Interviewer: One proline sits among the aspartates and glutamates of this site. What protein is it in?

Designer: An archaeal DUF3227 domain-containing protein, our target for a nanobody. Every structure here is computed, and every verdict on binding comes from those models, not from measurement.

Interviewer: The target sequence is MLNPARRTETIYFLNEVLQDAGLGEKEIEPFIASLVARATRETVGDAFDFIDEKVEEGFLDPEKKEKLLSILNRFAVMR

The starting nanobody is QVQLVESGGGLVQAGGTLKLSCAASGSIISRFAMAWYRQAPGKQRELVASISSKGKTIYADSVKGRFTISKDNAENTLYLRMNSLKPEDTAVYYCKAWRLSRSRVLYYWGQGTQVTVSS

Predicted structure:
Amino acid sequence: MLNPARRTETIYFLNEVLQDAGLGEKEIEPFIASLVARATRETVGDAFDFIDEKVEEGFLDPEKKEKLLSILNRFAVMR
Amino acid sequence: QVQLVESGGGLVQAGGTLKLSCAASGSIISRFAMAWYRQAPGKQRELVASISSKGKTIYADSVKGRFTISKDNAENTLYLRMNSLKPEDTAVYYCKAWRLSRSRVLYYWGQGTQVTVSS
Repeated sequence: MLNPARRTETIYFLNEVLQDAGLGEKEIEPFIASLVARATRETVGDAFDFIDEKVEEGFLDPEKKEKLLSILNRFAVMR
Repeated sequence: QVQLVESGGGLVQAGGTLKLSCAASGSIISRFAMAWYRQAPGKQRELVASISSKGKTIYADSVKGRFTISKDNAENTLYLRMNSLKPEDTAVYYCKAWRLSRSRVLYYWGQGTQVTVSS
């Protein structure tokens, strides 16, 4: 699960990865919010599944996947 | 293994129309999500439009209502119809295709085609 104490820092780095897409804040903000919510309330694996869904939909650049996964793992509370 | 070749770029006056094509070989595109990206000089590459393997489309706000992405599985070709072109649309346009397997993303880029919109 994502460490709640690191939520703001996590969001900062997720935004940094997503700055260069043709997507505006209107698309990016809800995506980050849903990603963080899944990682916080469920498991990091649920957040990974959400990332894969958005890659398959064509929303998320597949090349961004590994950086997003890395950020989530970096700030996760290990089991 | 998959090869993507773009065509249809060129010089066009503002307000004009172009249709880009991306011919795929080496695999059938029906299982792939595909997209058009563009890169203007001095800028980062950005998403223009995407289409999922099931036909769901997504457009960047800057092109909504003007551009249409489509995929012809029988011709193994991705298209981008660009209407009401603006000088701001000037860029190299790239085709991208990808599919997700269990733990990996397989993706491929085309070489790009130049679109220049004069004022």

Numbering runs sequentially along each chain. Replaced residues are the binder's, their contact partners are the target's, and the incumbent is the best design so far.

Take K96R and L100M in CDR3. K96 forms salt bridges with D61 and E63 and lies against P62, while L100 touches D52 and E56. Do they improve, impair or maintain binding?

Designer: They likely impair it. The model finds no reliable placement, so neither replacement can be singled out.

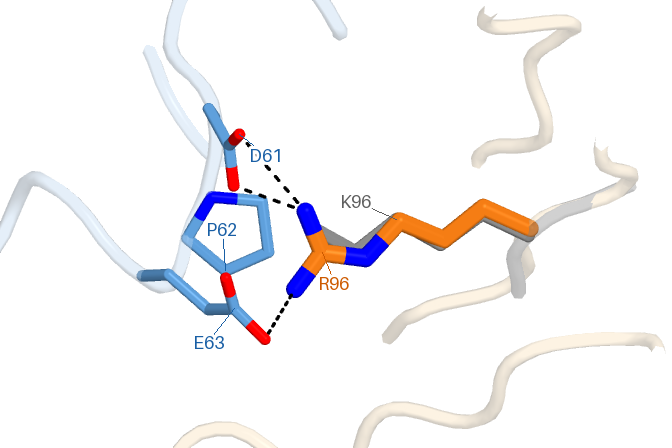
K96R beside target D61, P62 and E63, with the old side chain gray, the new one orange and target residues blue. These views use one predicted model apiece and draw its polar contacts as dashes; the text goes by what most predictions agree on, which may be fewer bonds.

Interviewer: Consider K56L, K96R and Y107D. K56 in CDR2 pairs with E57, K96 with D61 and E63, and Y107 in CDR3 rests on E63. Do they raise, lower or preserve binding?

Designer: They raise predicted binding, and this design becomes the incumbent. L56 lies against E57, R96 bridges only D61, and D107 touches P62. The binder's framework loses the hydrogen bond from W109 to E63, but Y37 bonds to target D61, and binder A60 and D61 meet target G22. That broader framework contact may explain the gain.

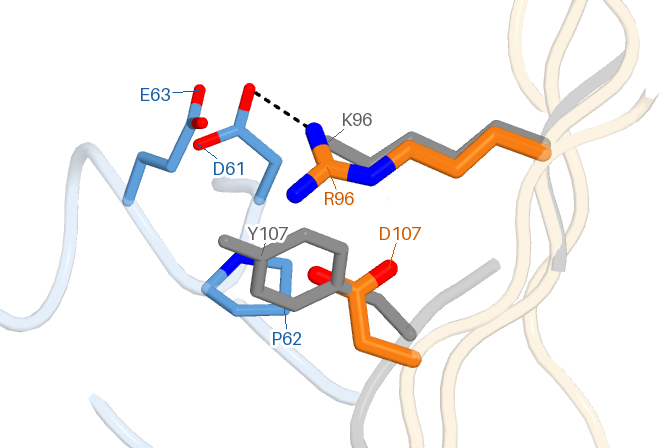
K96R and Y107D with target D61, P62 and E63.

Interviewer: In CDR2, S50 hydrogen-bonds to the G58 backbone, S53 grazes E56, and L56 touches E57. Does S50D with S53L and L56H retain, exceed or fall short of the incumbent's binding?

Designer: It falls far short in prediction, with no dependable pose. Aspartate may be a poor substitute for a hydroxyl facing the backbone on this acidic surface.

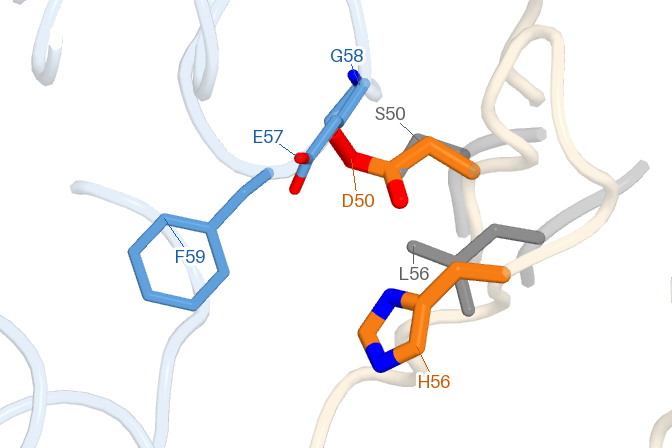
S50D and L56H with target E57, G58 and F59.

Interviewer: Is binding preserved with R96K, S101T and V105T? R96 pairs with D61, S101 has no steady partner, and V105 touches P62.

Designer: No, it's predicted to drop. K96 bridges both D61 and E63, T101 stays free, and T105 keeps P62. But the framework leaves G22 and binder D107 nears the like-charged E63, which may outweigh the extra salt bridge.

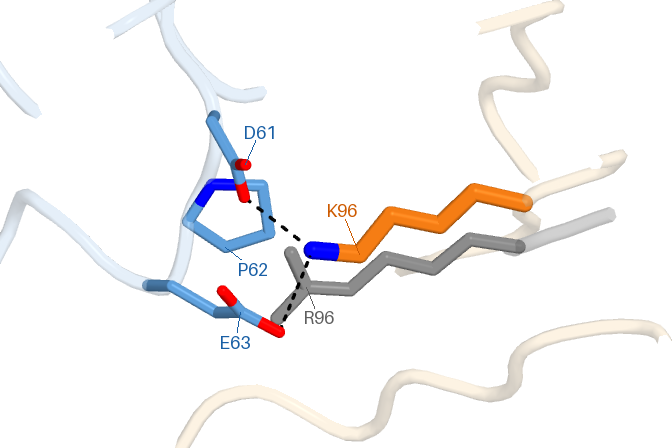
R96K with target D61, P62 and E63.

Interviewer: S53 only brushes E56, and V105 rests on P62. Is S53R with V105Y an improvement or a regression?

Designer: A predicted regression. R53 forms a salt bridge with E56, and Y105 hydrogen-bonds to D52 and E56 while touching V55, P62 and K65. Binder L100 loses E56, so crowding is possible, but the contacts don't really explain the decline.

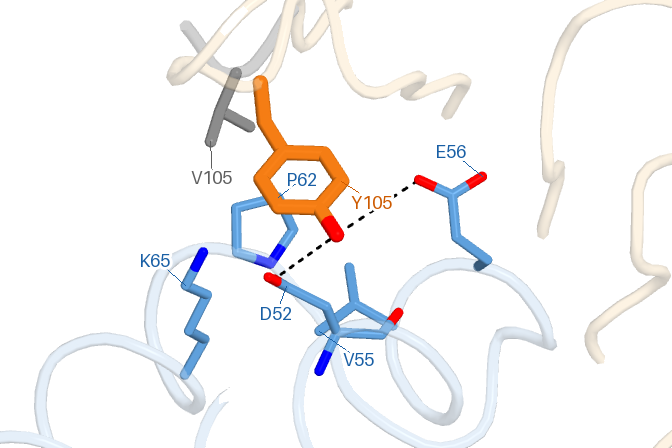
V105Y with target D52, V55, E56, P62 and K65.

Interviewer: Estimate the effect of S52N and R96K, where S52 touches E57 and R96 pairs with D61.

Designer: They likely impair binding. N52 bonds to the E57 backbone and K96 bridges D61 and E63. However, binder Y37 loses its hydrogen bond and the G22 contacts go, suggesting a costly shift of the framework.

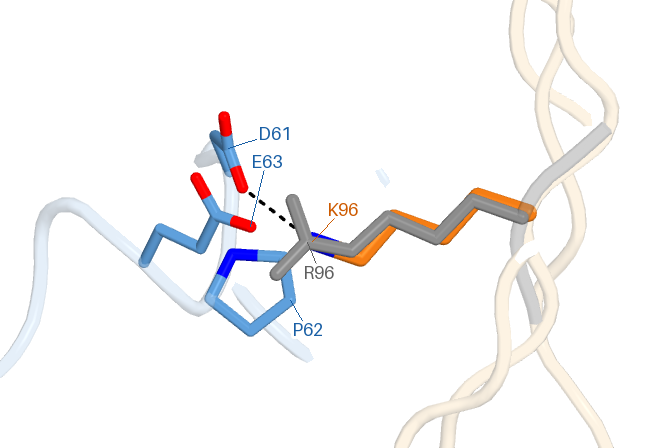
R96K with target D61, P62 and E63.

Interviewer: Consider R96K, S103T and D107E. R96 pairs with D61, S103 has no lasting contact, and D107 touches P62. Which way does binding move?

Designer: Sharply down in the model, which settles on no convincing complex. The longer glutamate might bring its charge too near target E63.

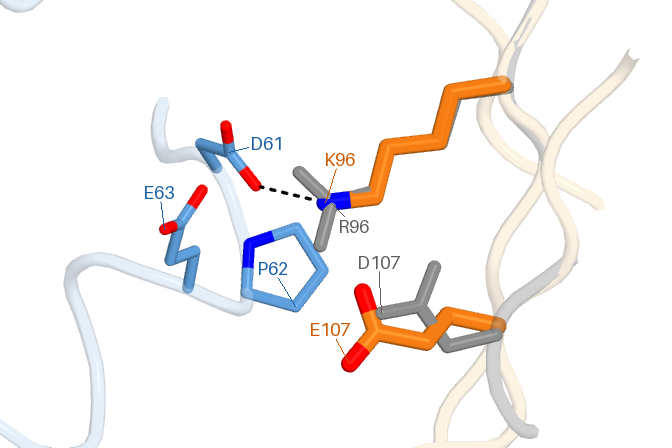
R96K and D107E with target D61, P62 and E63.

Interviewer: S52 touches E57, R96 bridges D61, and L100 covers D52, V55 and E56. How does S52N with R96K and L100T compare with the incumbent?

Designer: Its predicted binding falls far short, without a reliable pose. The first two replacements cost less as a pair, which implicates threonine, perhaps too short to cover that helix.

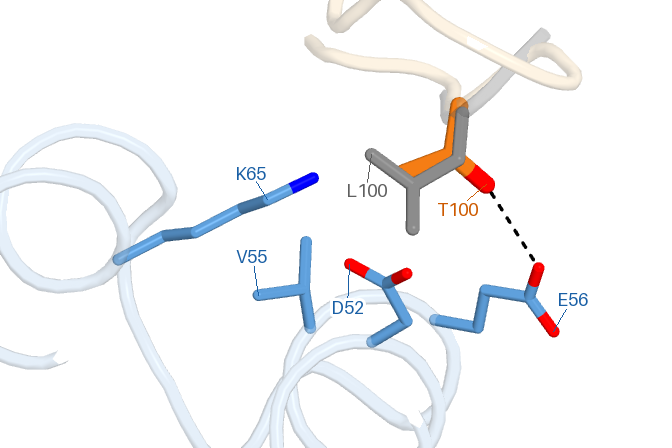
L100T with target D52, V55, E56 and K65.

Interviewer: Is binding preserved with S50T and L100Y? S50 bonds to the G58 backbone, and L100 lies on D52, V55 and E56.

Designer: No, it's expected to be greatly reduced, and no placement is trustworthy. Both replacements add bulk where the fit may already be snug.

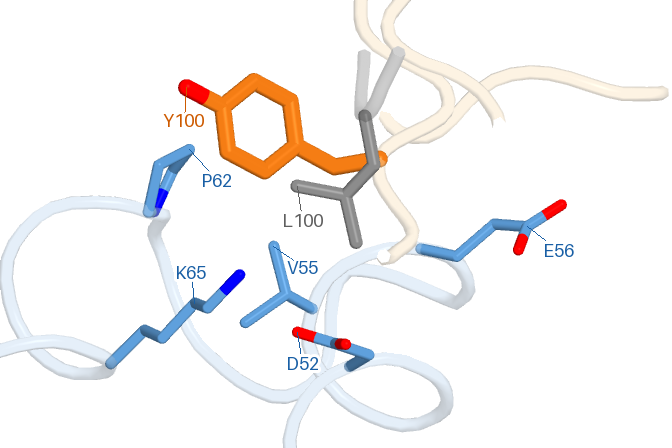
L100Y with target D52, V55, E56, P62 and K65.

Interviewer: With L100 on that same helix and V105 on P62, is L100D with V105Q an improvement or a regression?

Designer: A large predicted regression, with no credible docking. Both give up nonpolar surface, and the aspartate would probably face the acids D52 and E56.

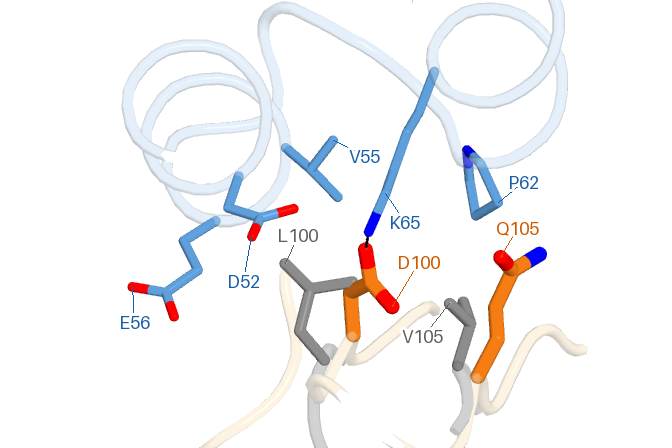
L100D and V105Q with target D52, V55, E56, P62 and K65.

Interviewer: L56 touches E57 and R96 pairs with D61. Do L56K and R96K improve, impair or maintain binding?

Designer: They likely impair it severely, leaving the pose unresolved. This design is the starting sequence plus Y107D, so that aspartate seems to need L56, R96 or both alongside it.

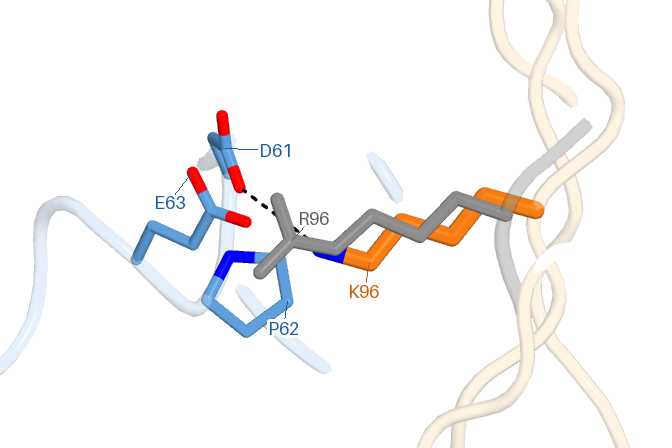
R96K with target D61, P62 and E63.

Interviewer: Consider I28S in CDR1 and L106Y in CDR3, where neither old residue steadily touches the target. What happens to binding?

Designer: The prediction rises, and both join the incumbent. Neither new residue makes steady contact, so the interface doesn't explain it. An effect on loop shape is possible.

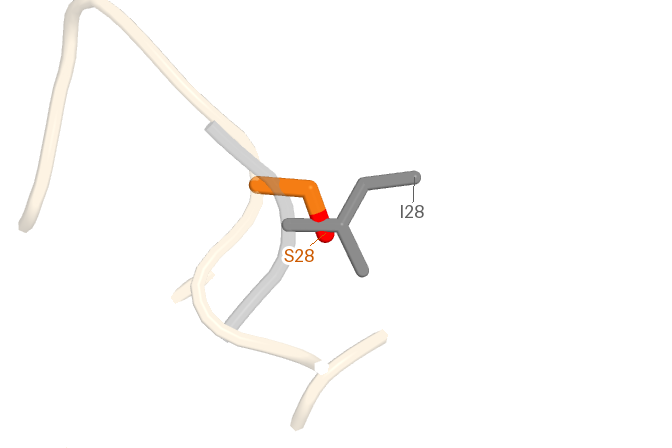
I28S, with no target residue near enough to draw.

Interviewer: A33 in CDR1 grazes V55 and E56, and V105 touches P62. Does A33V with V105T retain, exceed or fall short of the incumbent's binding?

Designer: It exceeds it in prediction, and both are carried forward. V33 now sits against E56, plausibly filling a small gap, while T105, similar in shape to valine, stays on P62. Their shares can't be separated.

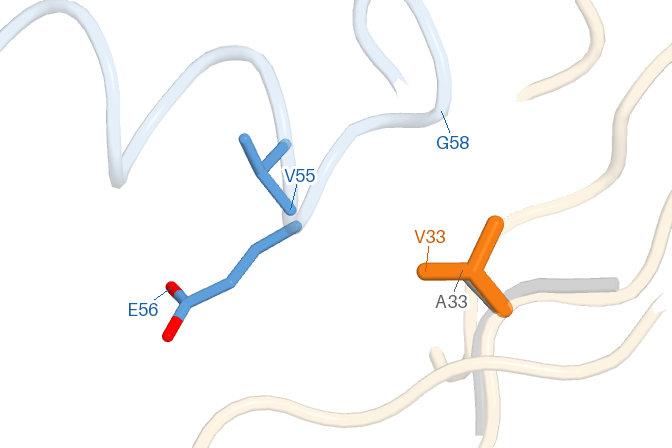
A33V with target V55, E56 and G58.

Interviewer: Is binding preserved with L56I and R96K, given L56 on E57 and R96 paired with D61?

Designer: No, the model has it reduced. K96 bridges D61 and E63, but I56 hardly reaches E57 and binder D107 leaves P62. Looser packing there may outweigh the new contacts elsewhere.

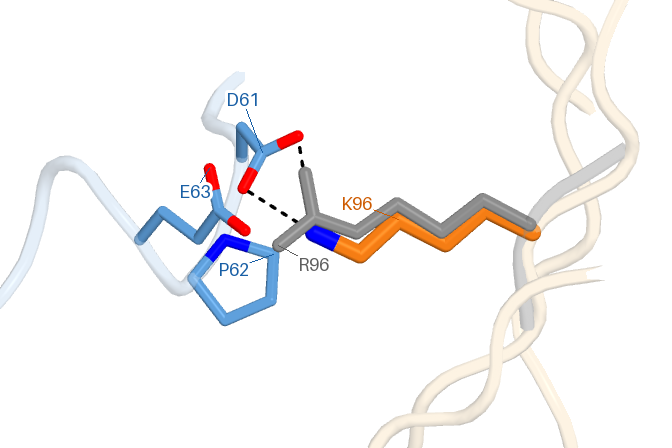
R96K with target D61, P62 and E63.

Interviewer: I58 in CDR2 rests on F59. W98 bonds to the V55 backbone and covers G58, D61 and P62. Is I58P with W98F an improvement or a regression?

Designer: A steep predicted regression, with no stable placement. Phenylalanine lacks tryptophan's hydrogen-bond donor, and proline may distort the binder's strand.

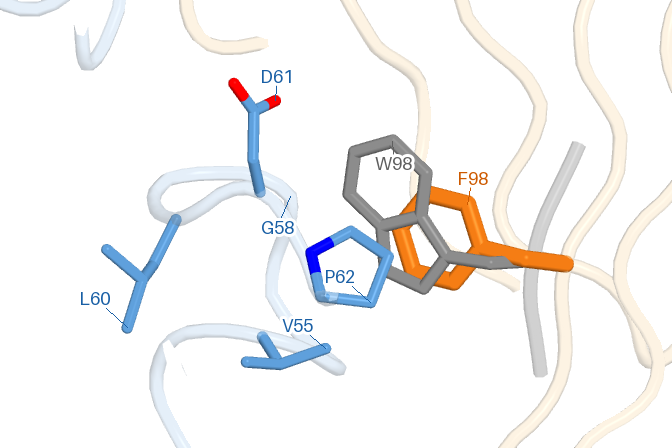
W98F with target V55, G58, L60, D61 and P62.

Interviewer: Estimate the effect of L100F and D107N, with L100 now on D52 and V55, and D107 on P62.

Designer: They likely impair binding greatly. N107 hydrogen-bonds to E63 and binder R96 gains a bridge to it, but F100 merely skims K65 and the framework leaves G22. Losing the grip at both ends probably matters more.

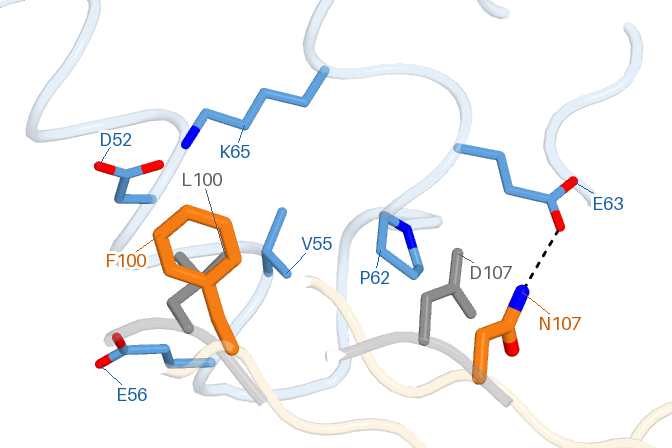
L100F and D107N with target D52, V55, E56, P62, E63 and K65.

Interviewer: Consider S52L and Y59R in CDR2. S52 touches E57, and Y59 brushes L23. Do they raise, lower or preserve binding?

Designer: They lower predicted binding substantially. L52 contacts E57 and G58, and R59 grazes G22. Binder S50 loses G58 and V33 moves off E56, so the larger leucine may be prying that region apart.

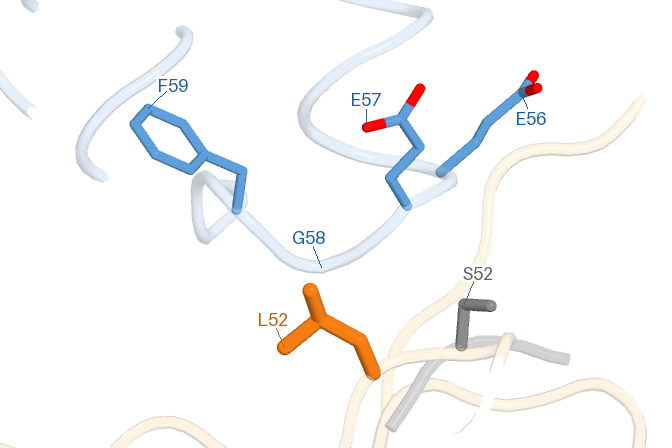
S52L with target E56, E57, G58 and F59.

Interviewer: S52 touches E57, W98 bonds to V55, and L100 covers D52 and V55. Where does S52N with W98Y and L100K stand against the incumbent?

Designer: Far short in prediction, with no convincing pose. Tyrosine probably can't reproduce tryptophan's bonding geometry, and lysine's favorable charge may not compensate for leucine's shape.

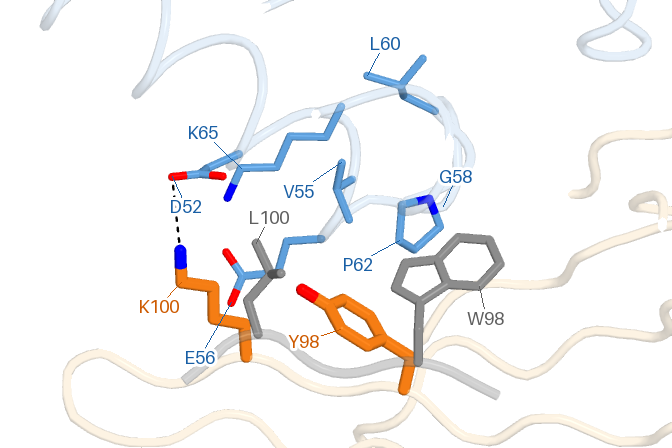
W98Y and L100K with target D52, V55, E56, G58, L60, P62 and K65.

Interviewer: Is binding preserved with S50R and D107L? S50 bonds to G58, and D107 touches P62.

Designer: No, it's predicted to fall steeply, and the model can't place the binder reliably. Arginine may not fit where serine meets the target's backbone.

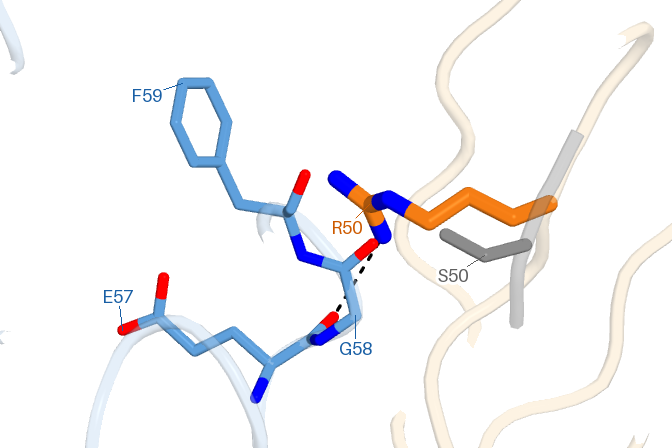
S50R with target E57, G58 and F59.

Interviewer: Which design is best overall?

Designer: The one carrying I28S, A33V, K56L, K96R, V105T, L106Y and Y107D. Its predicted binding is far better than the start's, though the modelled interface is only moderately confident.

Its sequence is QVQLVESGGGLVQAGGTLKLSCAASGSSISRFVMAWYRQAPGKQRELVASISSKGLTIYADSVKGRFTISKDNAENTLYLRMNSLKPEDTAVYYCRAWRLSRSRTYDYWGQGTQVTVSS

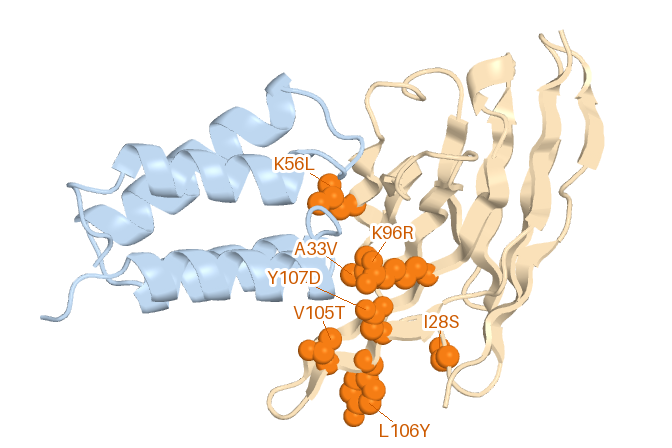
The final complex, with the target pale blue, the binder pale orange and side chains that differ from the start as orange spheres.

Interviewer: What does this target want from a binder?

Designer: The predictions favor a close fit around the stretch from target D52 to P62. Binder W98 supplies a broad ring and a bond to the V55 backbone, L100 a branched nonpolar side chain, and S50 a small hydroxyl against G58. Compact S52 and nonpolar V33, L56 and I58 meet target E56, E57 and F59. Binder R96 and Y37 hold target D61, modest T105 and D107 flank P62, and the framework reaches target G22 and E27.

They disfavor enlarging binder S50 or S52, replacing W98 or L100, returning to lysine at 96, and adding salt bridges at the expense of packing. Replacements always came in groups, so each single-position preference remains an inference.